The target is the TrpR like protein, YerC/YecD, from the Parcubacteria group.

Target sequence: MPHVSRKKLKKKVFIKIGEKLSDTVAKANSAREVRWIFKELITPTECVMLAKRLAIILMLEKGHSFNTIQRTLKVTPQTIVRFWKITKQSLHKSVIKEISASKTKGDFWQELEKLILLGMSPRGR

Starting binder sequence: EDEDWREELRRQARAMIRVLLRAFREAEESEDSNSEDGREYRMYAGLLAFRVADVYTEVIEEAEQ

Folding the sequences together gives this model.
């Protein structure tokens, strides 16, 4: 493999890992299995940031003001704008739509809040 | 080519997101929906779907460099 760049090799490896992950996700039938997949991909710090980002987006979808979002999630207007732009990406649209339409969104929000508070506390558990 | 690579990434992302969003909906409609396991299933399925969208979008945008 004398001329394969490191960037091109990483792309091929990423596709193969994605195929295996997609197969594993397709076979997932339990909370334990989905939790395992999540923890293999996401560090605790990334999890907190992901939860906060999703919360911003869901609040925007509900029509909350920037001021309310800033106070609730302790973020800057620049951060809100940045994540609002992400909602225009094709891959994100279906995810946001499905979660926003959830019949159990109150429970989903409660779980998100726990993750966010974990990141705001030095030992948030 | 880079365009073929990007289209393959999009295909993988959509396939995974579709499965995870199905899991999200099924967990919501399950008789176990209010159990700790059911709430975790729904939350992690939703968060993982969102993370897949994030990661694949970032990689696709880097491939355009």
């Amino acid at each position: 493999m004398p001329h394969v760049s490191r960037k091109k090799l990483k792309k091929k490896v990423f596709i193969k890992i994605g195929e295996k992950l997609s197969d594993t996700v397709a076979k997932a039938n339990s909370a334990r299995e989905v939790r395992w997949i999540f923890k293999e991909l996401i560090t605790p710090t990334e999890c907190v940031m992901l939860a906060k980002r999703l919360a911003i987006i869901l609040m925007l979808e509900k029509g909350h003001s920037f001021n309310t979002i800033q106070r609730t999630l302790k973020v800057t207007p620049q951060t809100i704008v940045r994540f609002w732009k992400i909602t225009k990406q094709s891959l994100h649209k279906s995810v946001i739509k499905e979660i926003s339409a959830s019949k159990t969104k109150g429970d989903f929000w409660q779980e998100l809040e726990k993750l966010i508070l974990l990141g705001m506390s030095p030992r948030g558990r | 080519e880079d365009e073929d690579w990007r289209e393959e990434l999009r295909r993988q992302a959509r396939a995974m997101i579709r499965v995870l969003l199905r899991a999200f909906r099924e967990a919501e409609e399950s008789e176990d929906s209010n159990s700790e396991d059911g709430r975790e299933y729904r939350m992690y399925a939703g968060l993982l779907a969102f993370r897949v969208a994030d990661v694949y979008t970032e990689v696709i945008e880097e491939a355009e460099q």

All structures and binding effects here come from computation, and none from experiment.

What happens if the binder's Tyr41, in helix 2, is mutated as Tyr41Val?

Prediction: binding is about unchanged. Tyrosine lies against the target's Ser30, Ala31 and Val34, while the shorter valine reaches only Ala31. The extra reach seems to add little here, and the starting design remains the incumbent, the design to beat.

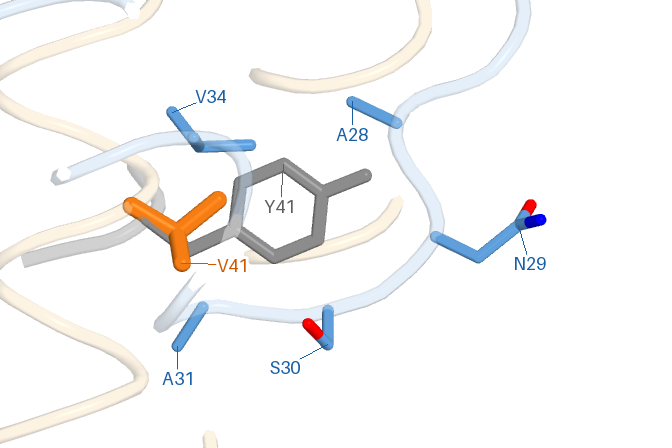
Tyr41Val beside the target's Ser30, Ala31 and Val34, with the old side chain gray, the new one orange and target residues blue. Dashes in these pictures mark polar contacts in a single prediction; a bond that most other predictions lack is treated as absent in the text.

How does Phe24Tyr, in helix 1, compare?

Prediction: the mutant scores level with the incumbent and is set aside. The ring still meets the target's Ser102 and Phe108, and tyrosine adds a hydrogen bond to Ser102 but loses Ile99. The polar gain may simply offset the hydrophobic loss.

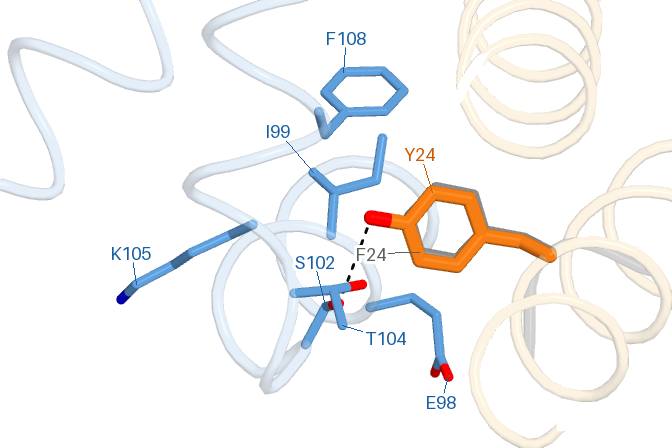
Phe24Tyr with the target's Ile99, Ser102 and Phe108.

What does Phe50Met do in helix 2?

Prediction: it improves binding, and the mutant becomes the incumbent. Methionine retains the target's Leu50, Leu54, His92 and Val95 while giving up Arg53 and Ile57. A flexible chain may fit this largely hydrophobic patch more comfortably than a rigid ring. Elsewhere, the binder's Glu62 gains a salt bridge to Lys10, while its Asp54 loses a backbone hydrogen bond to His92 and its Thr57 leaves Gln89.

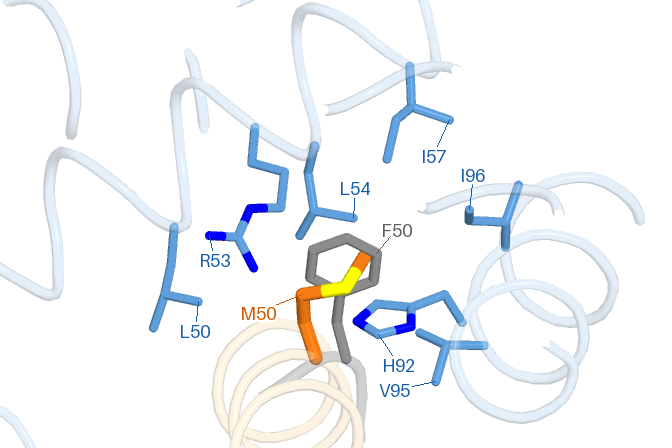
Phe50Met among the target's Leu50, Arg53, Leu54, Ile57, His92 and Val95.

What about Tyr41Val with Met50 in place?

Prediction: affinity is lower, so Tyr41 stays. Valine again holds the target's Ala31 and loses Val34. The binder's Asp37 picks up Ala31, but its Val55 separates from Phe14 and its Glu62 from Lys10. Those distant losses may explain the difference from the earlier attempt, suggesting that a mutation's effect depends on its background.

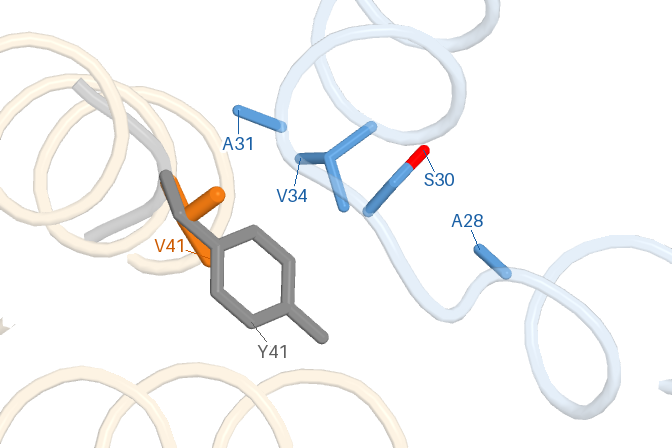
Tyr41Val near the target's Ala31 and Val34.

Suppose Ala23Lys in helix 1 is paired with Tyr44Met in helix 2?

Prediction: the pair scores about the same as the incumbent, and neither mutation is kept. Alanine has no stable partner, whereas lysine hydrogen-bonds to the backbone of the target's Val25, Ala26 and Ala28. Methionine takes over tyrosine's contacts with Arg35 and Phe38. Losses elsewhere, including the binder's Arg42 against Thr104, may cancel any benefit.

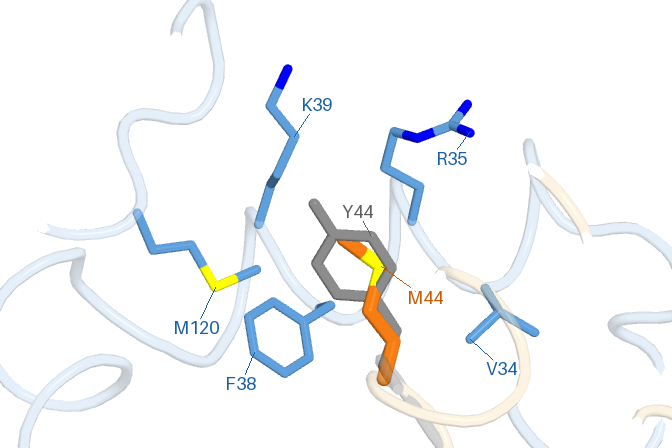
Tyr44Met beside the target's Arg35 and Phe38.

Where do Leu20Phe and Val55Ala lead together?

Prediction: affinity is far lower, and the incumbent stands. Beforehand, the binder's Leu20 in helix 1 rests on the target's Val25, and its Val55 in helix 2 on Phe14. The mutant cannot be placed reliably, so its contacts are unknown. Crowding by phenylalanine and a gap left by alanine are both plausible, but neither is tested alone.

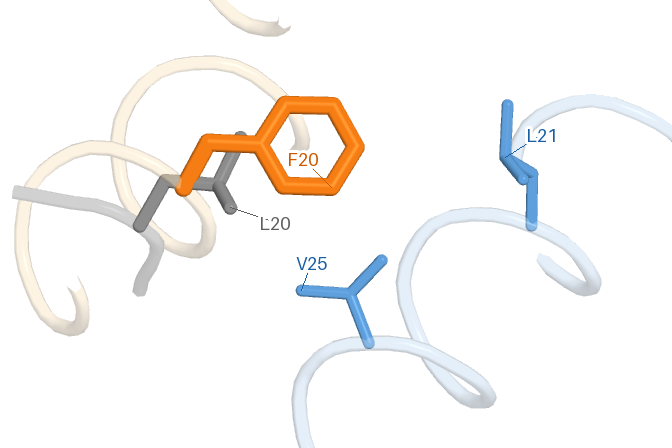
Leu20Phe with the target's Leu21 and Val25.

What is the effect of Arg22Trp with Met43Tyr?

Prediction: they greatly impair binding and are discarded. Arg22, in helix 1, only grazes the target's Asn29, and Met43, in helix 2, lies against Glu111. With both aromatics present, no dependable binding arrangement emerges. Either bulky ring could be hard to accommodate, though the contacts cannot say which.

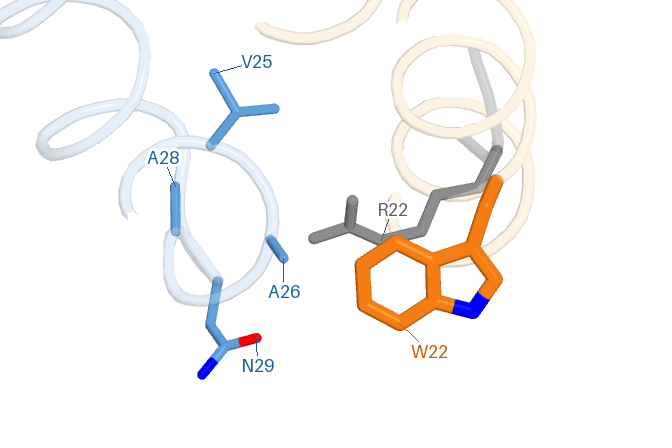
Arg22Trp near the target's Asn29, with the mutant laid onto the earlier design's pose.

How do Gly46Ile and Arg51Lys, both in helix 2, fare?

Prediction: the mutant scores above the incumbent and replaces it. Glycine, lacking a side chain, hardly reaches the target, while isoleucine meets its Leu54 and Ile99. Lysine preserves arginine's salt bridge to the target's Glu46 and its contacts with Ile42 and Leu50. Filling a hydrophobic gap is an attractive explanation, but the two mutations share the credit.

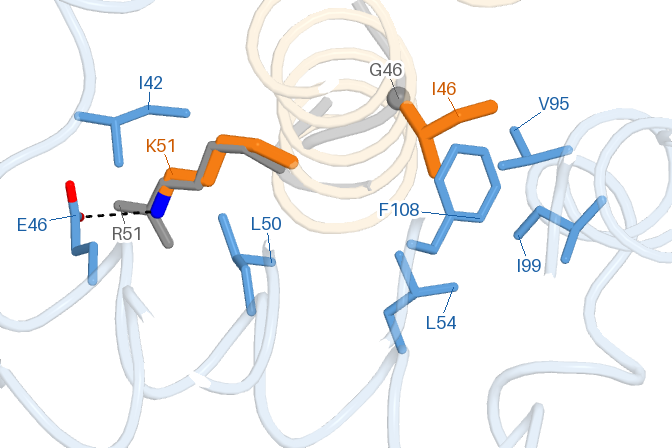
Gly46Ile and Arg51Lys with the target's Ile42, Glu46, Leu50, Leu54 and Ile99.

What does Tyr44Met do alone?

Prediction: affinity is essentially the same, and Tyr44 remains. Both side chains sit against the target's Arg35 and Phe38, which suggests that this site needs neither the ring nor its hydroxyl.

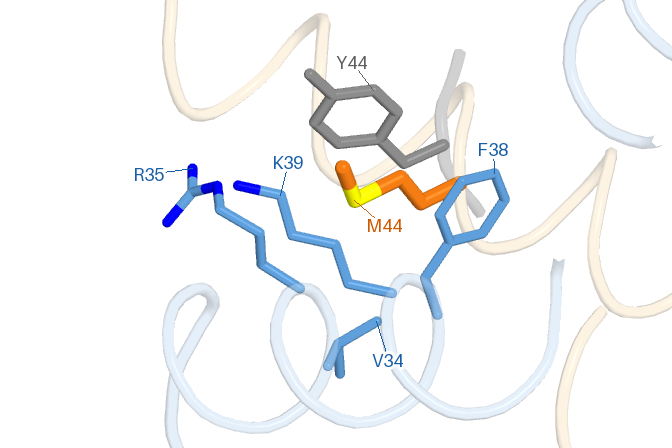
Tyr44Met against the target's Arg35 and Phe38.

And Tyr56Lys, further along helix 2?

Prediction: the mutant scores far below the incumbent and is dropped. Tyrosine makes only glancing contact with the target's Phe14, Gly18 and Leu91, and the lysine mutant yields no trustworthy complex. Such light contacts do not explain so large a loss. Perhaps a charge is unwelcome in these nonpolar surroundings, or the ring supports the binder's own fold.

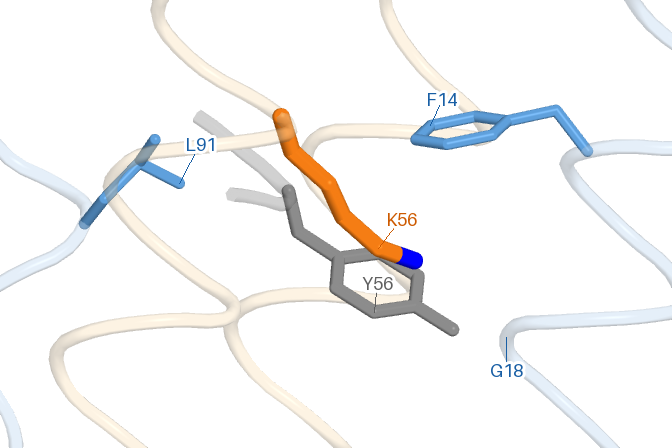
Tyr56Lys near the target's Phe14, Gly18 and Leu91.

What follows from Arg42Ser in helix 2?

Prediction: binding is severely impaired, so Arg42 stays. Arginine hydrogen-bonds to the target's Thr104 and leans on Phe108, whereas serine loses the bond and merely brushes the ring. The binder's Glu36 also loses its salt bridge to Lys114. Arginine's length probably lets it combine polar and nonpolar contacts that serine cannot reach.

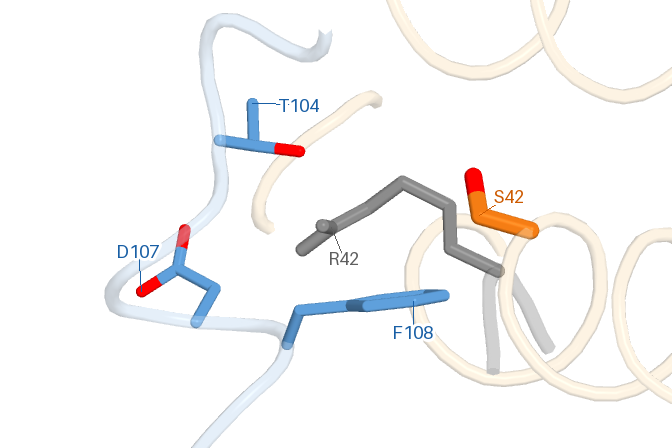
Arg42Ser with the target's Thr104, Asp107 and Phe108.

How about Asp37Glu with Leu48Val, in the same helix?

Prediction: there is no clear change in affinity, and the incumbent holds. Aspartate just skims the target's Arg35, while the longer glutamate reaches Ala31. Valine keeps the target's Phe38 but loses leucine's contact with Ile37, and the binder's Glu40 loses its salt bridge to Arg35. These shifts may balance out.

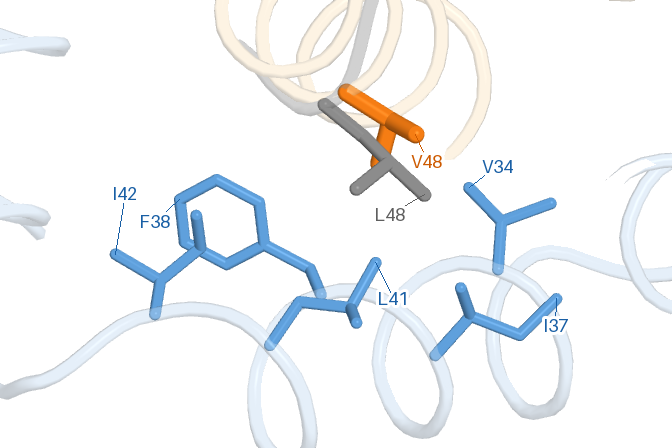
Leu48Val beside the target's Ile37 and Phe38.

What comes of Glu40Tyr, also in helix 2?

Prediction: the mutant scores on a par with the incumbent and is not adopted. Glutamate forms a salt bridge with the target's Arg35 but sits near the like-charged Glu111. Neutral tyrosine rests against Glu111 and removes both attraction and repulsion, plausibly an even trade.

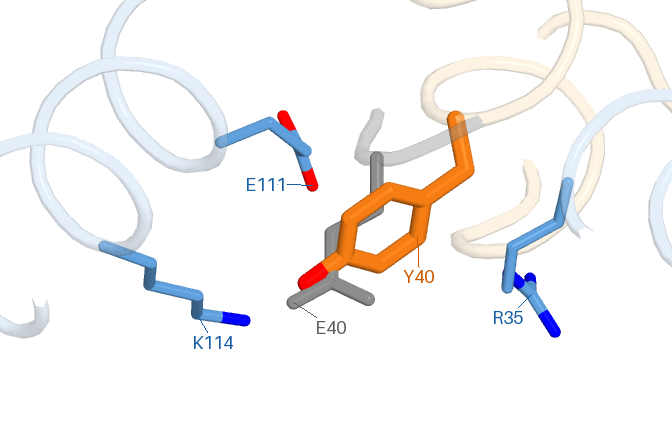
Glu40Tyr with the target's Arg35 and Glu111.

What if Ala15Ser in helix 1 joins Arg39Ala in helix 2?

Prediction: affinity holds about steady, and neither mutation is retained. Ala15 is only marginally in touch with the target's Ser22, and serine finds no lasting partner. Alanine at 39 keeps arginine's contact with Asp107 but forfeits the salt bridge to Glu111. New hydrogen bonds from the binder's Glu28 to the backbone of Lys103 and Thr104 may compensate.

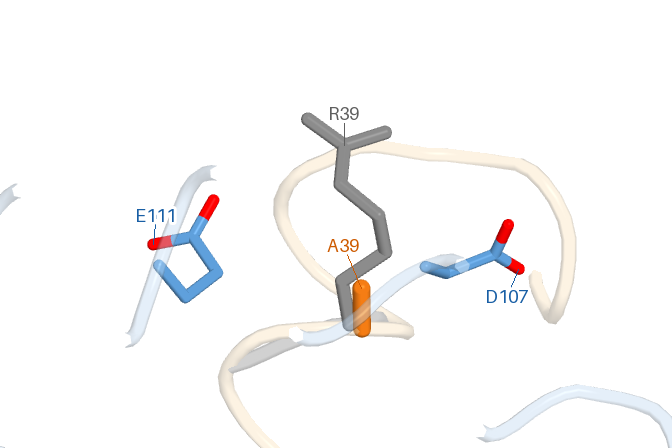
Arg39Ala near the target's Asp107 and Glu111, with the old binder laid onto the new pose.

How does Met16Phe, in helix 1, behave alongside Tyr44Met?

Prediction: affinity is higher, and both mutations enter the incumbent. Each keeps its partners on the target: Leu21 and Ser22 for position 16, Arg35 and Phe38 for position 44. Elsewhere, the binder's Gln12, Tyr41 and Arg42 gain contacts, while its Ile46 leaves Leu54 and its Arg14 leaves Leu91. Since Tyr44Met alone makes no difference on this background, Phe16 probably supplies the gain, perhaps by covering its patch more fully, though it may need Met44 to do so.

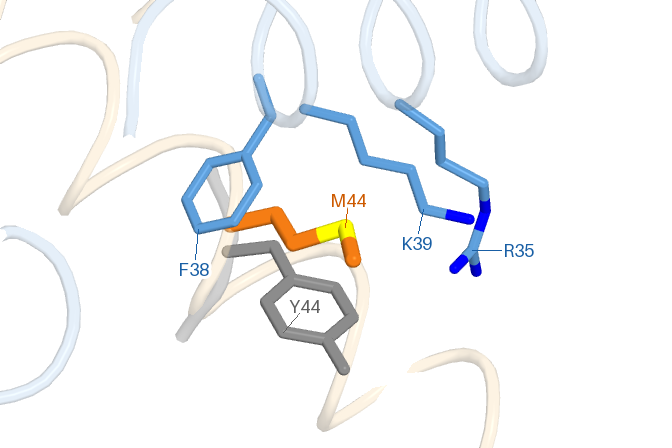
Tyr44Met with the target's Arg35 and Phe38.

What does Asn34His do in the loop between the helices?

Prediction: the mutant scores much like the incumbent, so Asn34 stays. Asparagine scarcely meets the target's Asp107, and histidine hydrogen-bonds to it. The binder's Arg42 meanwhile loses its close fit against Thr104, possibly offsetting the new bond.

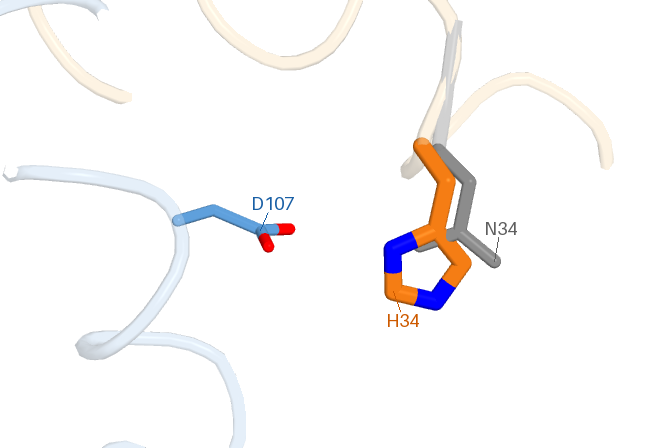
Asn34His beside the target's Asp107.

The best design overall carries Met16Phe, Tyr44Met, Gly46Ile, Phe50Met and Arg51Lys. It is predicted to bind far better than the starting design, with a confidently modelled interface.

Final binder sequence: EDEDWREELRRQARAFIRVLLRAFREAEESEDSNSEDGREYRMMAILLAMKVADVYTEVIEEAEQ

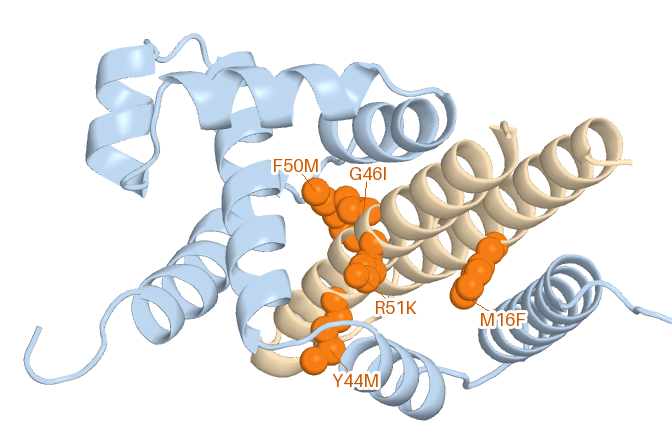
The whole final complex, with the target pale blue, the binder pale orange and the side chains that differ from the start as orange spheres.

What, then, does this target want from a binder? The predictions favor two helices presenting a broad hydrophobic face. On binder helix 1, that means Phe16 against the target's Leu21 and Ser22, Leu20 against Val25, and an aromatic at 24 against Phe108. On helix 2, they favor flexible methionine at 50 against the target's Leu50, and isoleucine at 46, introduced together with Lys51, against Ile99. The binder's Met43, Met44, Leu47 and Leu48 cover the surface around the target's Phe38, Leu54 and Phe108, while its Val55 and Tyr56 meet Phe14.

Among polar positions, the predictions favor Arg42 reaching the target's Thr104, and every design keeps a positive side chain at 51, which pairs with the target's Glu46 in the modelled complexes. Binder positions 39 and 40 appear more forgiving, and added hydrogen bonds at 23, 24 and 34 bring no net predicted gain.

The predictions argue against serine at 42, lysine at 56, and valine at 41 once Met50 is present. They also disfavor Leu20Phe with Val55Ala and Arg22Trp with Met43Tyr, although those mutations are judged only as pairs.